Designing a minibinder against a phage protein

The target is a phage protein, or possibly one domain of it: MTIAIQEKEYKVRQIHGGDLFSVVRILKKSKFKVDINLLKDLMMGVRNKEGATQADVLAAQETFGYDIIMKFIFGLEEAEQEFFEFVAGLLVHEDENGKKTSPDWETIRTLNLEELVKLFTAIKDSEVGLVKLFSNAVNLMK

The starting design is an 84-residue minibinder: NEEEEEEEIKEALLNVLEKSLELMEMMNKKEKISLEEFFEYLESLSKLLERLEKKDDERAEIYKAIVILVIGAMAFDVYEYNKQ

Computed backbone of the complex, before any changes:
Amino acid sequence: MTIAIQEKEYKVRQIHGGDLFSVVRILKKSKFKVDINLLKDLMMGVRNKEGATQADVLAAQETFGYDIIMKFIFGLEEAEQEFFEFVAGLLVHEDENGKKTSPDWETIRTLNLEELVKLFTAIKDSEVGLVKLFSNAVNLMK
Amino acid sequence: NEEEEEEEIKEALLNVLEKSLELMEMMNKKEKISLEEFFEYLESLSKLLERLEKKDDERAEIYKAIVILVIGAMAFDVYEYNKQ
Repeated sequence: MTIAIQEKEYKVRQIHGGDLFSVVRILKKSKFKVDINLLKDLMMGVRNKEGATQADVLAAQETFGYDIIMKFIFGLEEAEQEFFEFVAGLLVHEDENGKKTSPDWETIRTLNLEELVKLFTAIKDSEVGLVKLFSNAVNLMK
Repeated sequence: NEEEEEEEIKEALLNVLEKSLELMEMMNKKEKISLEEFFEYLESLSKLLERLEKKDDERAEIYKAIVILVIGAMAFDVYEYNKQ
């Protein structure tokens, strides 16, 4: 639940409903879109293959996963700063006096690949809780 | 009618979230994902996204954001799963 960045340890704070609205704003500015046609093509390919195997499932998942990841990264081009500001705001360091700070968004932007993987792994550890949070939020909406 | 359609979309979203959770847990445990489970997930996702793209209101925007976040999180799971 903690990550070290530039010799400070940060905790990933709990995500709340307000964070969802921040993400909506980022996605709208970035114009991120899922390629529904790619998804349909992958589904058709699996359906049409006689004797489809686990390897075919894995190949389809990998193709879809890479497309999502690449489009997510490209989609953030117009909202890059807003996205990294959001990510930085999830990381909280509390000093011995109780003062809370977050890293600068450019610090997050300049992390190398290994550091980024560690960061997203730390955030990912709460992903099951996020899905449950979203399910609860949807159930409360009329 | 419009009220029935919104309930159908809400139910479809909850089903996608439930299936997403199941798949995330299977990938984290390095379990094999059956062809049927993968197919059902993608079909549910495709239908939900098509319905959401037709709507132009704030609720649909929130639902789309939730779906996109879950897909994004799933993509990291798939990446880690396929490295093995």

The binder meets the target with three helices. Helix 1 lies against target F134, S135 and V138. Helix 2 covers target I36, M43 and V57, with salt bridges to target K40 and R47. Helix 3 presents hydrophobic side chains to target L20, L27, F32 and F134.

All structures and binding effects described here are computed, not measured. Residues belong to the binder unless labelled as the target's. Each design is made from, and compared with, the best so far, called the baseline.

1. With L45E and R59A, predicted binding is reduced, and no reliable pose emerges. L45 grazes target L39 and F64, a greasy setting for a carboxylate. Alanine cannot reproduce the reach of R59 to target M141 and the backbone of target K142. Either substitution could be responsible.

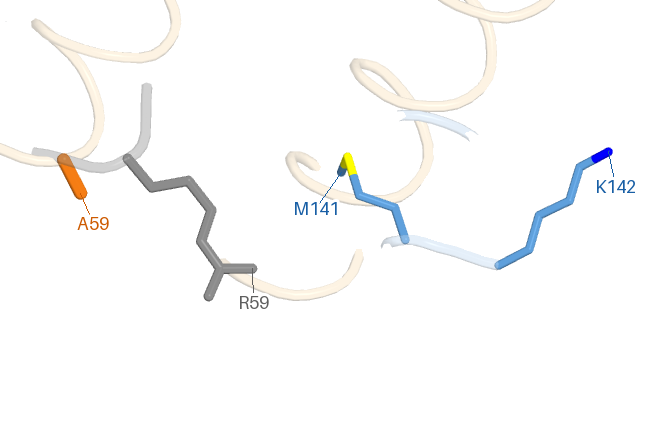
R59A beside target M141 and K142, with the old side chain gray, the new one orange and target residues blue. Here and below, any dashes link polar atoms that lie close in one sampled model; the text goes by what most predictions agree on, which may be fewer bonds.

2. L35Q, F39L and L42I leave predicted binding essentially unchanged, so the baseline stays. On helix 2, position 35 lets go of target V46 and V57, position 39 leaves target R47, and position 42 shifts from target M43 to target L39. The contacts do not explain why these losses are tolerated.

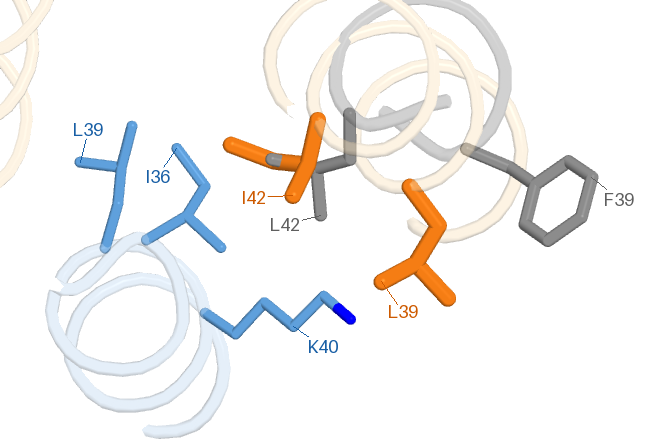
L42I and F39L near target I36, L39 and K40, with the old binder laid onto the new pose.

3. L42S, S46D and E80D reduce predicted binding and leave the pose uncertain. Serine removes the hydrocarbon resting on target M43, while D46 brings charge near target I36 and L39. Polarity may suit this patch poorly, though E80D, at a faint contact with target V117, could contribute.

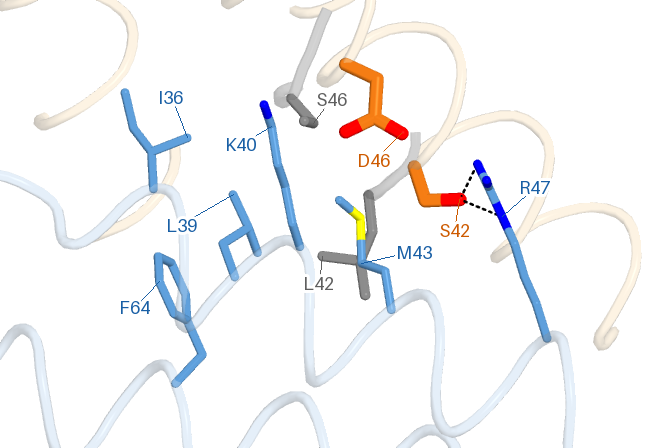
L42S and S46D among target I36, L39, K40 and M43.

4. For L45F alone, predicted binding is reduced, with no dependable pose. Leucine only skims target L39 and F64, but a light contact need not mean spare room: the rigid ring may not fit.

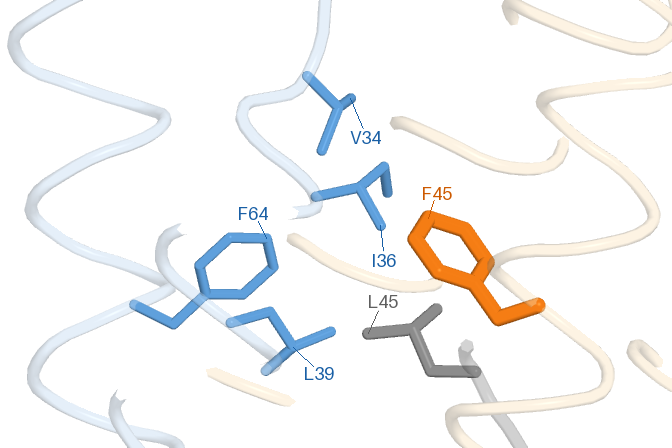
L45F with target V34, I36, L39 and F64.

5. S46I and Y79F improve predicted binding and become the baseline. Where serine makes only glancing contact, I46 rests on target L39, K40 and M43. Y79 brushes target Y66 and I69, whereas F79 settles against target E62. Added hydrophobic character probably helps, though neither substitution is tested alone.

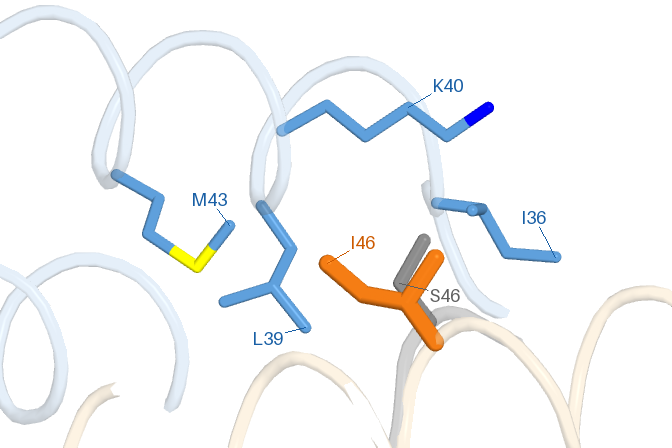
S46I with target I36, L39, K40 and M43.

6. After Y63W and A65L, predicted binding is greatly reduced, and the binder cannot be placed confidently. In the baseline, Y63 lies on target V138 and M141, and A65 sits near target V23, V24 and L27. Both replacements are larger and may crowd helix 3 off this surface.

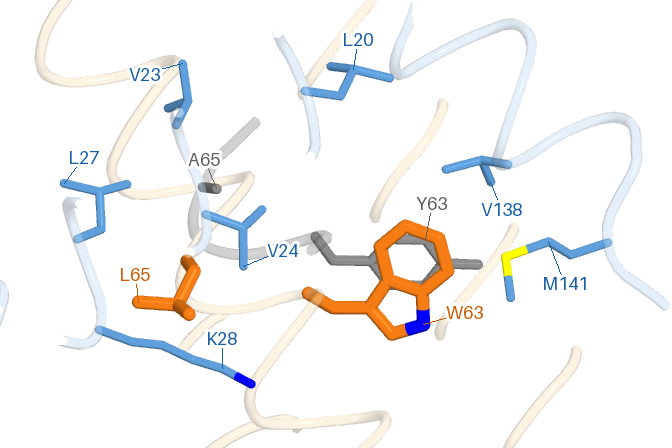
A65L and Y63W with target V23, V24, L27, V138 and M141.

7. M27L improves predicted binding and is kept. This helix 1 methionine has no lasting target contact, while leucine just reaches target L58, and F76 gains contact with target I69. With so little direct contact, the benefit may come from how the binder's helices settle together.

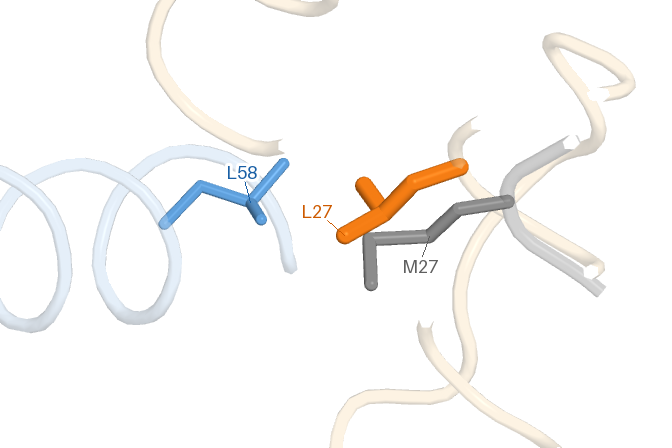
M27L near target L58.

8. With F76W, predicted binding is reduced. The helix 3 ring stays against target K124 but trades target I69 for target F120, and V78 loses target E62. The bulkier indole may nudge this end of the helix out of place.

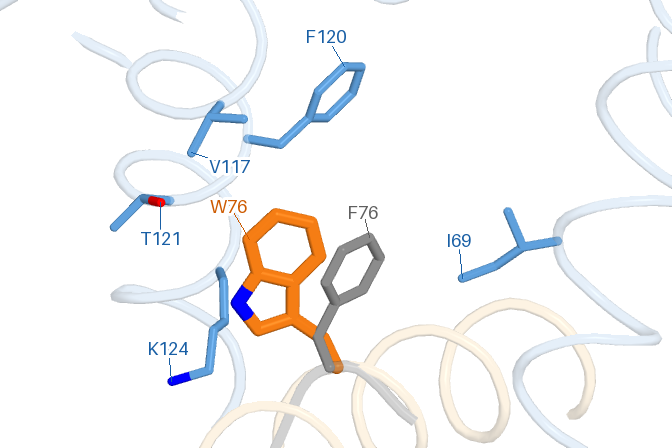
F76W among target I69, F120 and K124.

9. F39L and F79L leave predicted binding about the same and are not kept. L39 retains target M43, V46 and R47 but loses target V57, while L79 preserves the ring's contacts with target E62, G65, Y66 and I69. Neither site appears to require an aromatic side chain.

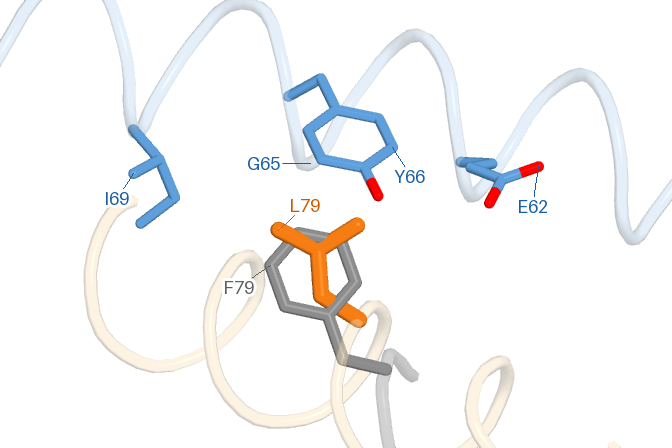
F79L with target E62, G65, Y66 and I69.

10. E61D, K64F and V78T give improved predicted binding and a new baseline. D61 preserves the salt bridge to target K28, and T78 keeps target Q61 and E62 while releasing target L58. Unlike the unengaged lysine, F64 nestles against the hydrophobic target L27, F32 and V34. This is a plausible source of the gain, but it is not isolated.

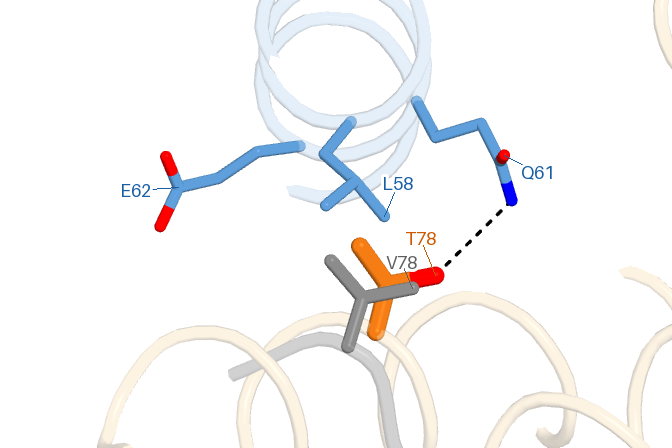
V78T with target L58, Q61 and E62.

11. K32H, D61E and F79N sharply reduce predicted binding, leaving no trustworthy pose. K32H alters a loop contact with target Q54, and D61E restores a glutamate that pairs with target K28 in earlier designs. F79N may be the costliest, since a small polar amide replaces the ring covering target Y66 and I69.

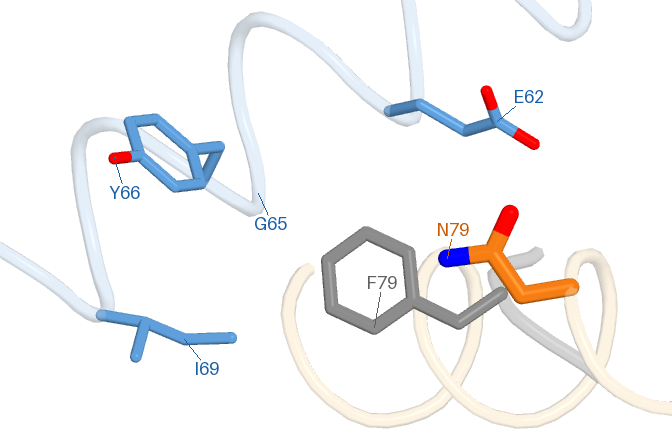
F79N with target E62, G65, Y66 and I69.

12. With F64Y and F79E, predicted binding is greatly reduced and the pose is unresolved. One substitution adds a hydroxyl by target L27, F32 and V34, and the other puts an acid by target E62. Burying polar groups and bringing like charges together could both be costly.

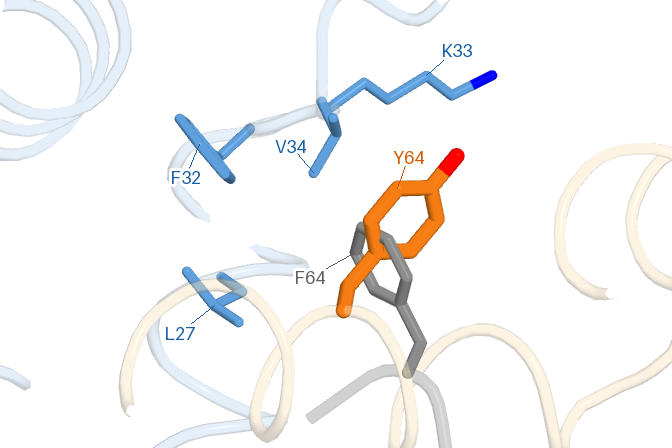
F64Y with target L27, F32, K33 and V34.

13. I33V and R59Q improve predicted binding and are carried forward. Loop position 33 keeps its backbone hydrogen bond to target Q54, and neither R59, by this stage, nor Q59 holds a steady target contact. Elsewhere, T78 regains target L58 while L42 and A75 lose some packing. These contacts do not explain the gain.

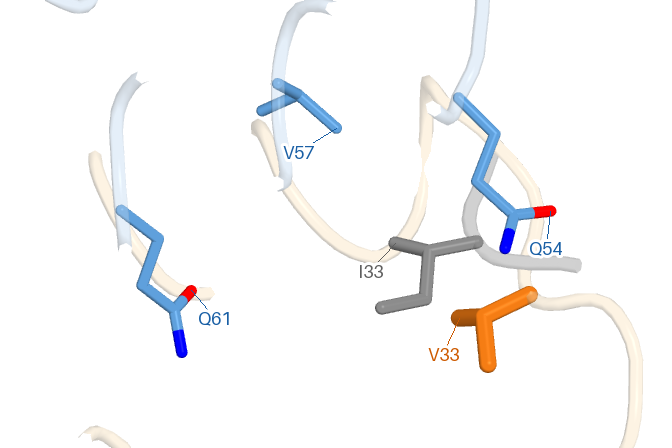
I33V with target Q54, V57 and Q61.

14. For V70I, A73S and E80R, predicted binding is reduced. I70 retains target F134 and adds target L130, S73 gains a hydrogen bond to target K124, and R80 forms a new salt bridge with target D125. However, T78 loses target L58 and Q61, and F79 loses target E62. The new interactions may pull helix 3 away from more useful ones.

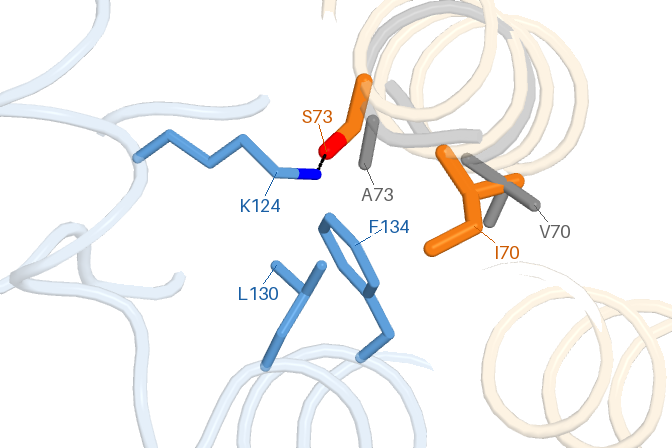
A73S and V70I with target K124, L130 and F134.

15. I62L and E80R reduce predicted binding by a large margin. Position 62 moves from target F21 to target L20 and M141, while the previously unengaged position 80 now puts positive charge near target K124. Repacking or repulsion could be responsible. T78 again loses target L58 and Q61, hinting that the shared E80R shifts the helix.

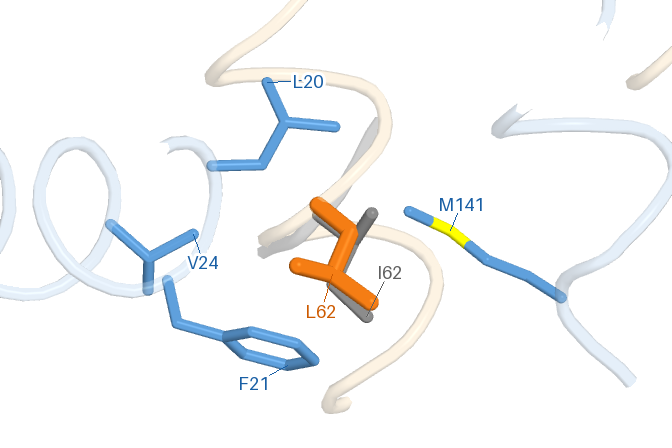
I62L with target L20, F21, V24 and M141.

16. With F64V and D77N, predicted binding is strongly reduced. Valine loses the ring's hold on target L27, F32 and V34, and position 77 exchanges a salt bridge with target K124 for a hydrogen bond to target E127. Lost packing and lost charge pairing cannot be separated here.

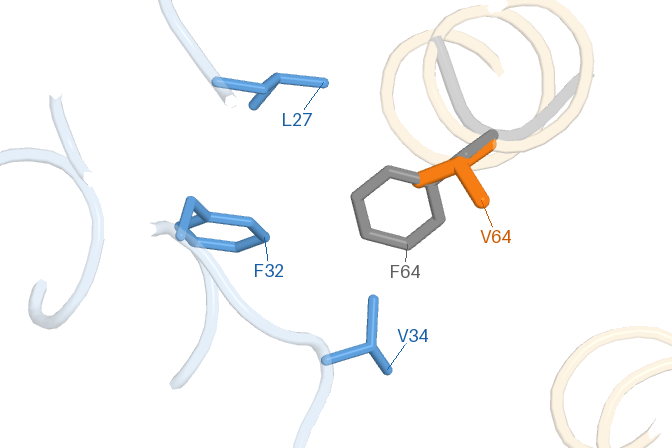
F64V with target L27, F32 and V34.

17. L27I and D61Q reduce predicted binding. Position 27 still only brushes target L58. Neutral Q61 stays against target K28 but loses both the salt bridge and the contact with target V24, making it the likelier cause.

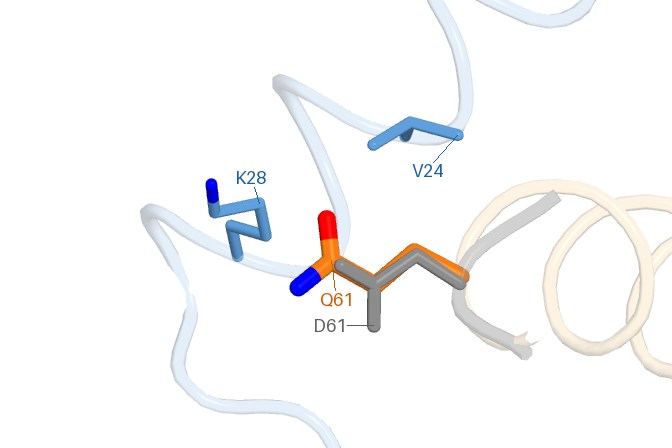
D61Q with target V24 and K28.

Design 13 is the best overall, with a confidently modelled interface and predicted binding greatly improved over the start. It carries M27L, I33V, S46I, R59Q, E61D, K64F, V78T and Y79F.

Its sequence is: NEEEEEEEIKEALLNVLEKSLELMEMLNKKEKVSLEEFFEYLESLIKLLERLEKKDDEQADIYFAIVILVIGAMAFDTFEYNKQ

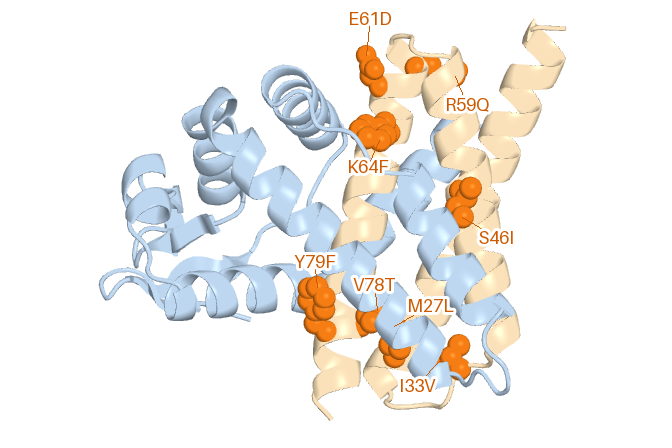
The final complex, with the target pale blue, the binder pale orange and side chains that differ from the start as orange spheres.

The predictions favor a broad hydrophobic face with closely fitted side chains. On helix 2, that means F39, L42 and I46 around target M43, with leucine at 45. On helix 3, it means F64 against target L27, F32 and V34, phenylalanine over tryptophan at 76, and phenylalanine or leucine at 79 against target Y66 and I69. Leucines on helix 1 cover target F134, V138 and M141, and leucine is preferred to methionine at 27. The favored design also pairs acids at 43, 50, 61 and 77 with target R47, K40, K28 and K124, respectively.

The predictions argue against polar replacements at 42, 45, 64 and 79, an acid at 46, extra bulk at 45, 63 and 65, a small side chain at 64, neutral amides at 61 and 77, and arginine at 80. Most of these warnings come from combined substitutions, so they are less certain than those against L45F and F76W.